# A nanobody against a roundworm SH3 domain

The surface this nanobody covered was formed mainly by strands of its target, an SH3 domain-containing protein from Ascaridoidea, with charged loops around the edges. All structures here were predicted, and every effect on binding was a computational judgment of the modeled interface, not a measurement.

Target sequence: MMTSSENNTSNAEHEIRNDDKTKQICRVLYDFNANADDEITIKAGDCVIIEGRINDDWLYGYTISDKSKTGRFPTTYVTQ

Starting nanobody: EVQLVESGGGLVQAGGSLRLSCVASGITSGLYHMAWYRQPPGNERDWVATIPGKRIIYADSVKGRFTVSRDNAKNTLYLQMNSLEPEDTATYYCWDRDREIWGQGTLVTVSS

Here is the predicted structure of the unmutated complex.
């Protein structure tokens, strides 16, 4: 049951897959410096949260350390 | 307290259009980091688009067909869906990243 609370309890939406509160966390493998307004700089050793895949080459997400650093970065620069 | 309610889903023929709304209630500050996701029948929830910052970013599969917009006066996020295809059939959810809450979803069915 989806209630008005913050808790994600099953109800009429029981059969939907619910992985929504846990986003994929990936480790940054290589430094990437932002080159456009929609890119973010990420540093090797940091972790990022993946919001989605734009295409085969680009992911969209944000750094765990600073959620304001939100944007796209290369797929191959993070572990998946 | 804070709730997100999606609406505007329904049955539409391929090539058609729909406009989804996500209304936030119980908000004392505006909407900021918001996203649309969709869950096709029997599949995992997929990211569609995210709005914050300087640009709206879309998954390539919907780019050029879907447009996200926001009406700050109404605390409402919109998803305009054009040139709909059968593979767009899914339950569509809005997501508030800062509050970590999902809406209940609105079903879109695209038939040929």
């Amino acid at each position: 049951m989806m209630t008005s609370s913050e808790n994600n309890t099953s109800n009429a939406e029981h059969e939907i897959r619910n992985d929504d509160k846990t986003k994929q966390i990936c480790r940054v493998l290589y430094d990437f410096n932002a080159n456009a307004d929609d890119e973010i700089t990420i540093k090797a050793g940091d972790c990022v949260i993946i919001e989605g895949r734009i295409n085969d080459d680009w992911l969209y997400g944000y750094t765990i350390s600073d959620k304001s650093k939100t944007g796209r970065f290369p797929t191959t620069y993070v572990t998946q | 307290e804070v709730q997100l309610v999606e609406s505007g889903g329904g049955l539409v023929q391929a090539g058609g259009s729909l406009r989804l709304s996500c209304v936030a209630s119980g908000i004392t500050s505006g909407l900021y980091h918001m996203a649309w996701y969709r869950q096709p029948p029997g599949n995992e929830r997929d990211w569609v688009a995210t709005i914050p910052g300087k640009r709206i970013i879309y998954a390539d599969s919907v780019k050029g067909r879907f447009t996200v917009s926001r009406d700050n006066a109404k605390n409402t996020l919109y998803l305009q869906m054009n040139s709909l295809e059968p593979e767009d059939t899914a339950t569509y959810y809005c997501w508030d990243r800062d509050r970590e809450i999902w809406g209940q979803g609105t079903l879109v069915t695209v038939s040929s």

Numbering runs sequentially along each chain, not by an antibody scheme. The nanobody's framework residue Trp47 lay across the target's Glu51 to Ile54 and Tyr60, while its Asp60 paired backbone to backbone with the target's Ile54. All mutations were in the binder, each variant being built on the running best.

## The contacts of CDR2 and CDR3

The first variant combined P52S, R55Y, I57R and R97Y. Pro52 had grazed the target's Tyr60 and Thr70, Arg55 had grazed Asp37 and Asp38, and Ile57 had rested on Asp38, Ile54 and Tyr60. In CDR3, Arg97 had formed a salt bridge with the target's Glu51, lain against Tyr62, and hydrogen-bonded to Thr70 and the Lys67 backbone. When these mutations were modeled, the complex was greatly destabilized. No reliable pose emerged, and no single change could be blamed.

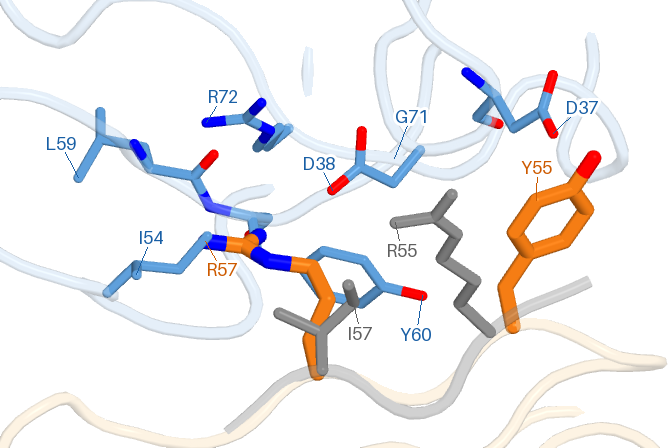
I57R and R55Y overlaid on the earlier pose near Asp37, Asp38, Ile54 and Tyr60, with old side chains gray, new ones orange and target residues blue. Throughout, dashed lines are the polar contacts of just the one model drawn; the description keeps to bonds found in a majority of the models.

I57Q changed only the isoleucine resting on the target's Asp38, Ile54 and Tyr60. Applied to this binder, it was predicted to be detrimental to binding. The model could not place the variant with confidence. A polar amide was probably a poor cover for the nonpolar surfaces of Ile54 and Tyr60.

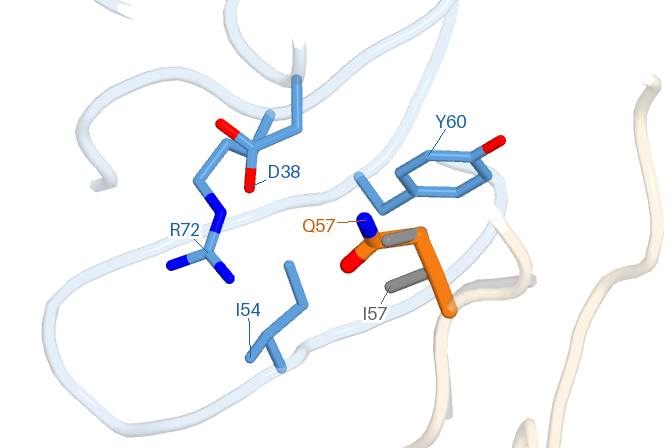
I57Q beside the target's Asp38, Ile54 and Tyr60.

Next came Y58F with R97Y. Tyr58 had only brushed the target's Ile54, whereas Arg97 had reached Glu51, Tyr62, Lys67 and Thr70. This variant's binding was assessed computationally as far weaker than that of the starting design, still the running best. Its pose was uncertain. Losing arginine's charge and hydrogen-bond donors seemed a likelier cause than losing a peripheral hydroxyl.

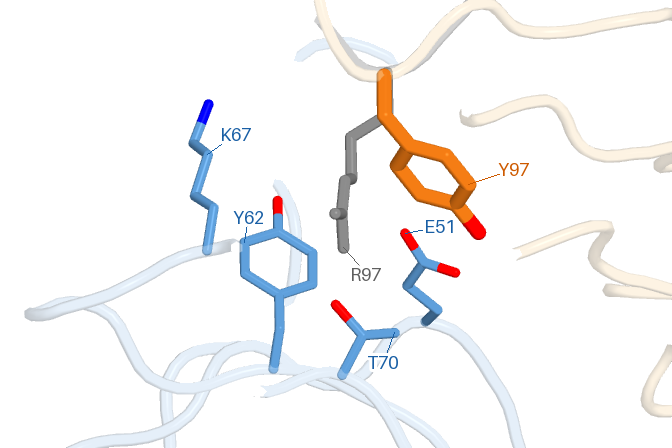
R97Y overlaid on the earlier pose, among the target's Glu51, Tyr62, Lys67 and Thr70.

## CDR2 between Ile54 and the acidic loop

I57V and Y58L shortened the isoleucine on the target's Asp38, Ile54 and Tyr60 and replaced the tyrosine skimming Ile54. For this variant, expected binding was far stronger than the running best's, and both mutations were carried forward.

Val57 kept Ile54 and Tyr60 but let go of Asp38, while Leu58 still only skimmed Ile54. The pose shifted, so that the binder's His33 packed against and hydrogen-bonded to the target's Glu51, and Arg97 leaned on Lys67. A smaller branched side chain may have let the binder settle better, although neither mutation was tested alone.

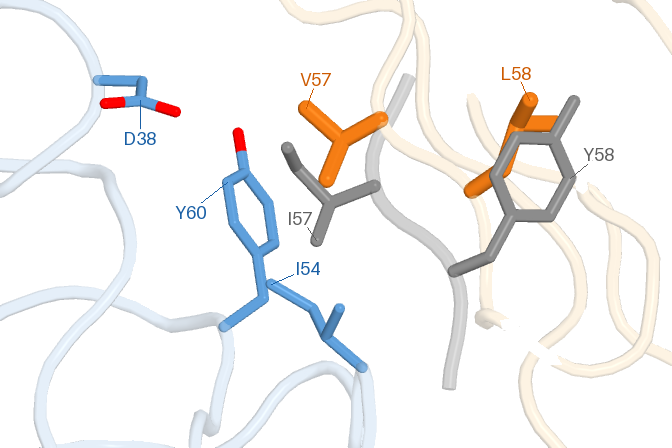
I57V and Y58L with the target's Asp38, Ile54 and Tyr60.

H33F, P52N, R55I and V57L followed. His33 had bonded to the target's Glu51, Pro52 had grazed Tyr60, Arg55 had by now formed a salt bridge with Asp37, and Val57 had sat on Ile54 and Tyr60. For the binder carrying these four, predicted association was strongly disfavored relative to the running best. No dependable pose was found. Two polar partners of acidic residues had become hydrophobic, which plausibly contributed.

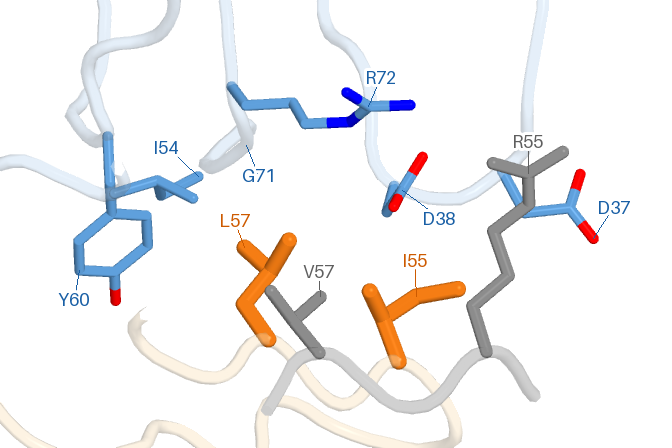
V57L and R55I near the target's Asp37, Asp38, Ile54 and Tyr60.

A related set comprised P52D, R55I, V57L and L58Y. It again altered the proline near the target's Tyr60, the arginine paired with Asp37 and the valine on Ile54 and Tyr60, plus the leucine at the edge of Ile54. Against the running best, it lost heavily on predicted affinity.

In a shifted pose, Asp52 grazed the target's Thr70, Ile55 pressed on Asp37 and Asp38, and Tyr58 skimmed Ile54. Leu57 left Ile54 to lie on Asp38, Tyr60 and Gly71. The binder's His33 and Thr50 both lost their hydrogen bonds to Glu51, with Thr50 bonding to Tyr60 instead. The changes together appeared to have pulled the binder off that glutamate.

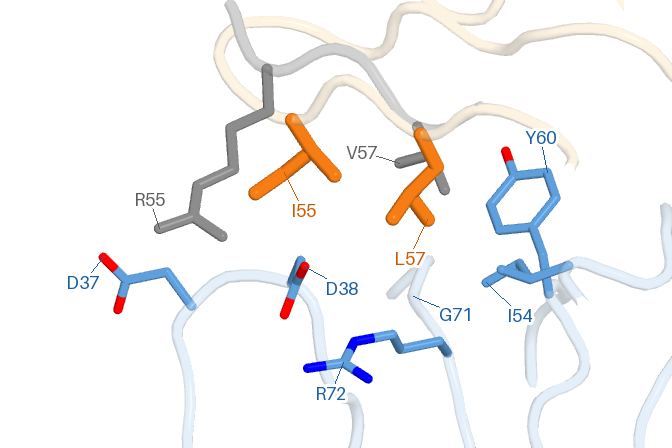
V57L and R55I near the target's Asp38, Ile54 and Tyr60, with the old binder overlaid on the new pose.

R55L altered just the arginine paired with the target's Asp37. When it was modeled, the complex was markedly destabilized. Leu55 lay against Asp37 and Asp38, the pose moved, and the binder's His33 lost its packing on Glu51. Besides removing the salt bridge, leucine probably shielded two carboxylates from water while offering no polar partner in return.

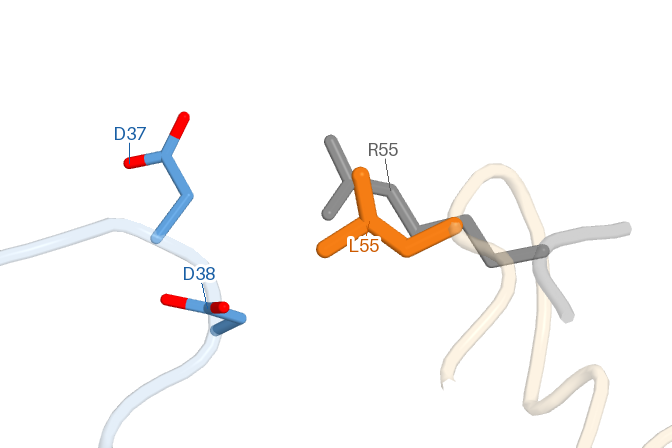
R55L beside the target's Asp37 and Asp38.

I56P changed a residue with no lasting contact with the target. Applied to this binder, it was predicted to benefit binding, and it joined the running best. Pro56 made no steady contact either, and in the adjusted pose Arg97 lost its salt bridge with the target's Glu51. The contacts did not explain the gain, though proline may have stiffened CDR2 in a useful shape.

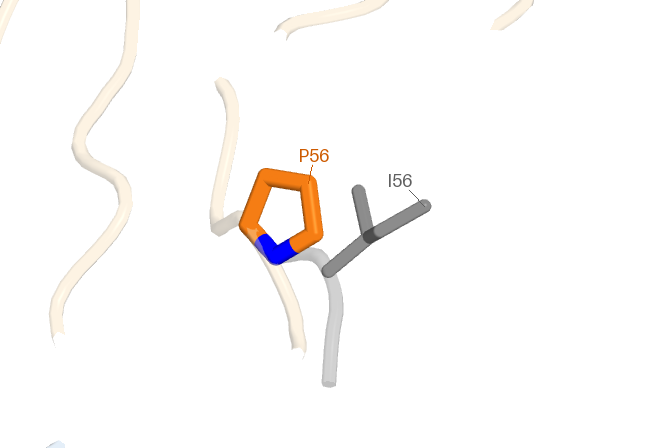
I56P, with no target residue close enough to be drawn.

## The central strands and their rim

H33N and R97L replaced the histidine bonded to the target's Glu51 and the arginine that still contacted Tyr62, Lys67 and Thr70. Binding of this variant was predicted to be much weaker than that of the running best. The model gave no trustworthy pose. Leucine could not supply arginine's hydrogen bonds, and asparagine may have been too short to stand in for histidine.

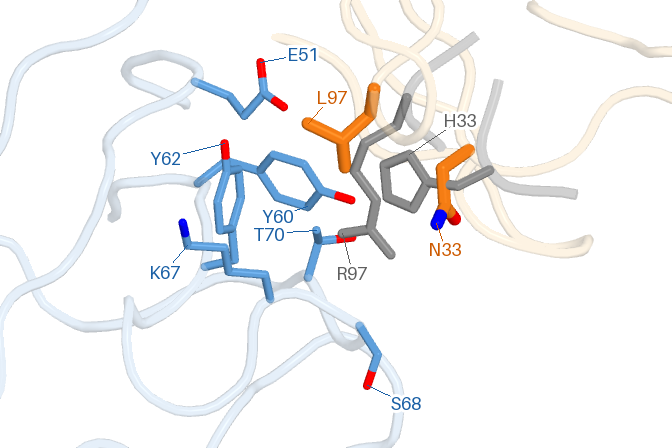
R97L and H33N among the target's Glu51, Tyr62, Lys67 and Thr70.

Another variant carried P52Y, R55P, V57F and E100L. Pro52 and Arg55 had lightly touched the target's Tyr60 and Asp37 respectively, Val57 had covered Ile54 and Tyr60, and Glu100 had lacked a steady partner. Expected binding was far weaker than the running best's.

Tyr52 rested on the target's Thr70 and bonded to its backbone, and Phe57 traded Ile54 for Asp38. Pro55 had no lasting contact, and Leu100 grazed Asp19 and Asp20. As the pose shifted, the binder's Tyr37 met Lys23, but His33 and Thr50 lost their bonds to Glu51. The new aromatic rings may have levered the binder out of position.

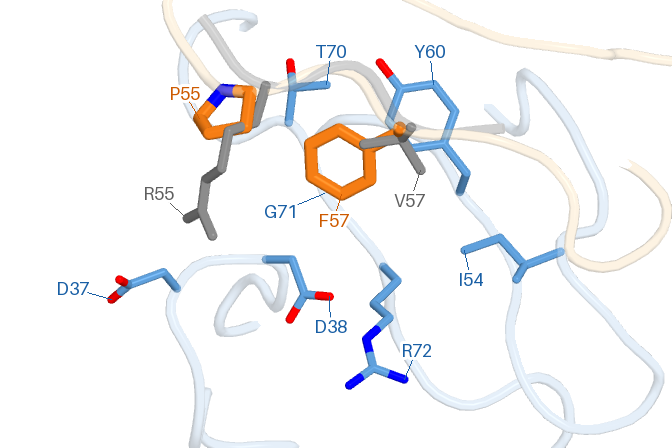
V57F and R55P near the target's Asp37, Asp38, Ile54 and Tyr60.

R55A and D98S trimmed an arginine that only grazed the target's Asp37 and an aspartate with no steady contact. For the binder carrying them, predicted association was on par with the running best, which stayed unchanged. Neither new residue engaged the target, although the binder's Arg45 reached Thr22 and Arg97 regained its Glu51 salt bridge. Arg55 seemed dispensable in this pose, and alanine, unlike leucine earlier, was probably too small to crowd the aspartates.

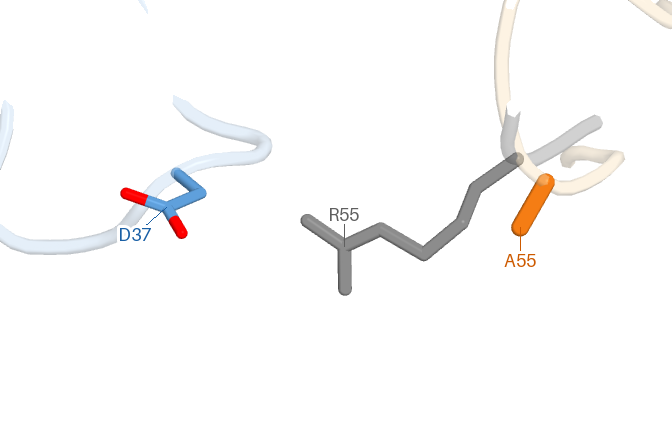
R55A near the target's Asp37.

P52W and E100Q replaced the proline skimming the target's Tyr60 and the unpartnered glutamate. Against the running best, this variant lost by a wide margin on predicted affinity. Trp52 lay on the target's Thr70, and Gln100 brushed Tyr62. The binder shifted, bringing Tyr37 onto Lys23 but parting His33 from Glu51 and costing Arg97 its packing on Lys67. The resemblance to the Tyr52 variant suggested that bulk at position 52 displaced the binder.

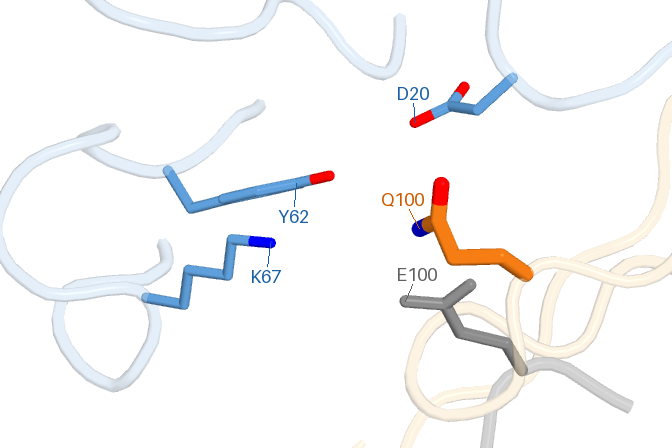
E100Q with the target's Asp20, Tyr62 and Lys67.

## Around Glu51, Tyr60 and Tyr62

H33K, P52G, A59Y and R97E were made together. His33 had held the target's Glu51, Pro52 had grazed Tyr60, Ala59 had grazed Arg53 and Ile54, and Arg97 had engaged Tyr62, Lys67 and Thr70. When the set was modeled, the complex was severely destabilized. No clear pose remained. Placing a negative charge near Glu51 was one plausible cause among several.

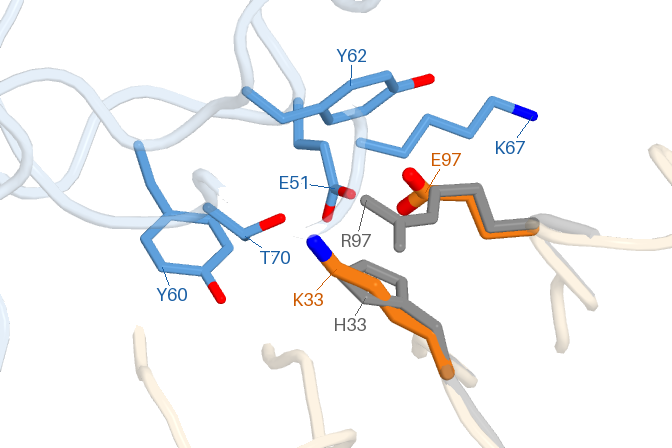
R97E and H33K overlaid on the earlier pose, near the target's Glu51, Tyr62, Lys67 and Thr70.

H33I, T50I, L58M and R97F changed two hydrogen-bond partners of the target's Glu51, the leucine bordering Ile54, and the arginine on Tyr62, Lys67 and Thr70. Thr50 had also rested on Tyr60. Applied to this binder, they were predicted to be highly detrimental to binding. The variant could not be placed reliably, perhaps because nonpolar side chains now surrounded the Glu51 carboxylate.

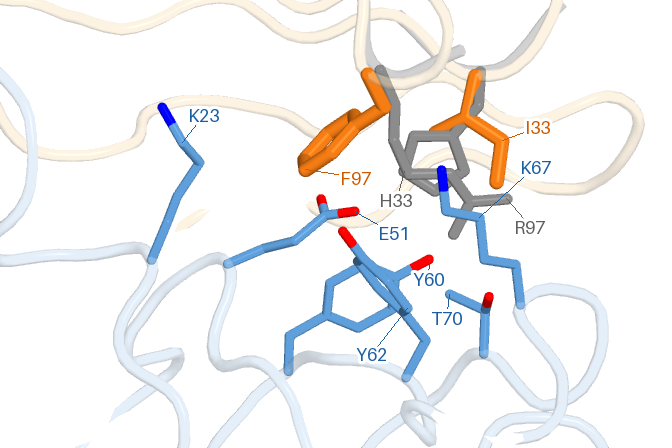
R97F and H33I overlaid on the earlier pose, around the target's Glu51, Tyr60, Tyr62 and Thr70.

R97E alone reversed the charge of the residue lying on the target's Tyr62 and Lys67 and bonding to Thr70 and the Lys67 backbone. Its binding was computed to be far weaker than that of the running best. No convincing pose was found, so this single change was enough to unsettle the model. Glutamate cannot donate a hydrogen bond to a backbone carbonyl and would likely repel Glu51.

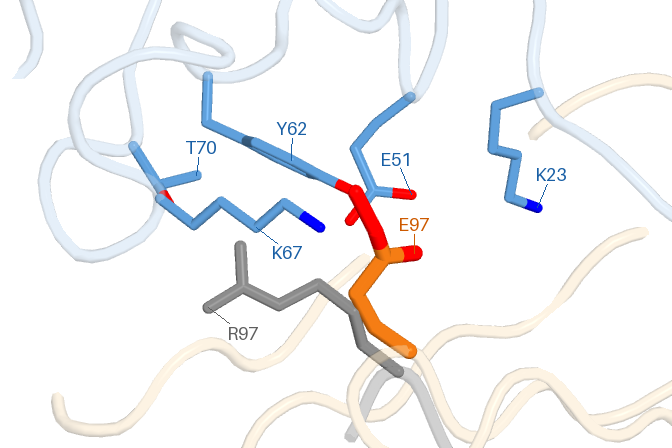
R97E among the target's Glu51, Tyr62, Lys67 and Thr70.

P52N, R55A, L58Y and D98S replaced three residues lightly touching the target's Tyr60, Asp37 and Ile54 respectively, plus the unengaged Asp98. For this variant, expected binding was stronger than the running best's, and all four mutations were kept.

Asn52 hydrogen-bonded to the target's Tyr60, Tyr58 skimmed Ile54, and Ala55 and Ser98 stayed clear. In the shifted pose, the binder's Tyr37 packed on Lys23, Trp95 packed on Glu51 and Glu100 formed a salt bridge with Lys67, while Arg97 stopped packing on that lysine. Since R55A with D98S had been neutral, the Asn52 bond was an appealing explanation, but it was never isolated, and P52N had also appeared in a much poorer combination.

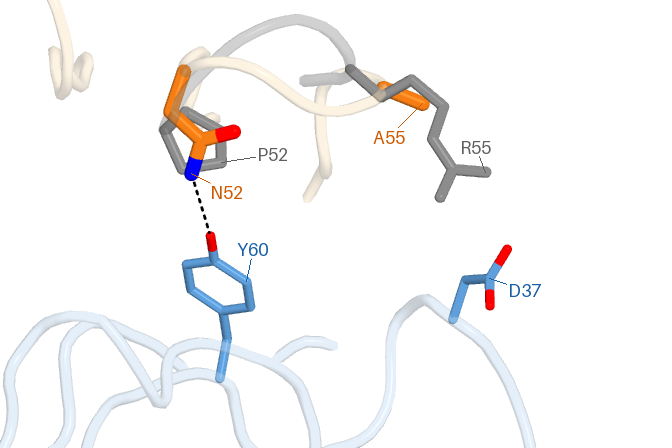
P52N and R55A with the target's Tyr60 and Asp37.

## What this surface favored

That variant was the best overall, with a confidently modeled interface and predicted binding far stronger than at the start. It differed from the original by P52N, R55A, I56P, I57V and D98S.

Final nanobody: EVQLVESGGGLVQAGGSLRLSCVASGITSGLYHMAWYRQPPGNERDWVATINGKAPVYADSVKGRFTVSRDNAKNTLYLQMNSLEPEDTATYYCWDRSREIWGQGTLVTVSS

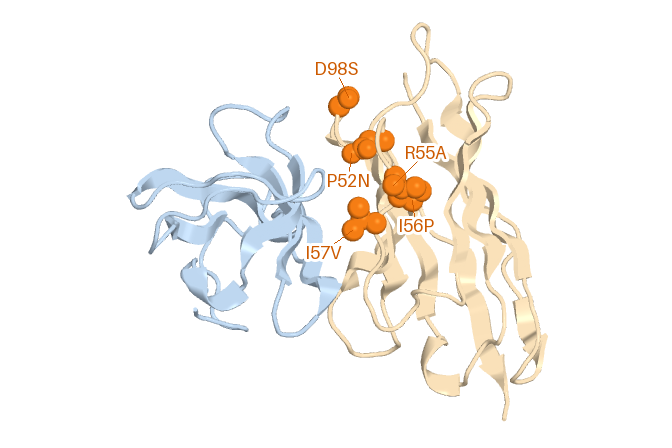
The final complex, with the target pale blue, the binder pale orange and side chains that differ from the start as orange spheres.

The predictions favored polar partners around the target's Glu51: hydrogen bonds from the binder's His33 and Thr50, and arginine at 97, which also reached Tyr62, Lys67 and Thr70. Every variant replacing Arg97 fared far worse, though its salt bridge came and went without tracking the outcome. The target's Ile54 and Tyr60 suited a compact hydrophobic residue such as valine at binder position 57, with asparagine at 52 bonding to Tyr60 and proline at 56 helping indirectly. The framework's Tyr37, Trp47 and Asp60 lay along the target's strand throughout the successful designs' starting and final models, but were never varied.

The predictions argued against glutamine at 57 and a large hydrophobic residue at 55 beside the target's Asp37 and Asp38. On evidence from combined mutations only, they also disfavored side chains larger than valine as its replacement at 57, aromatic rings at 52, and changes that pulled the binder's His33 away from the target's Glu51.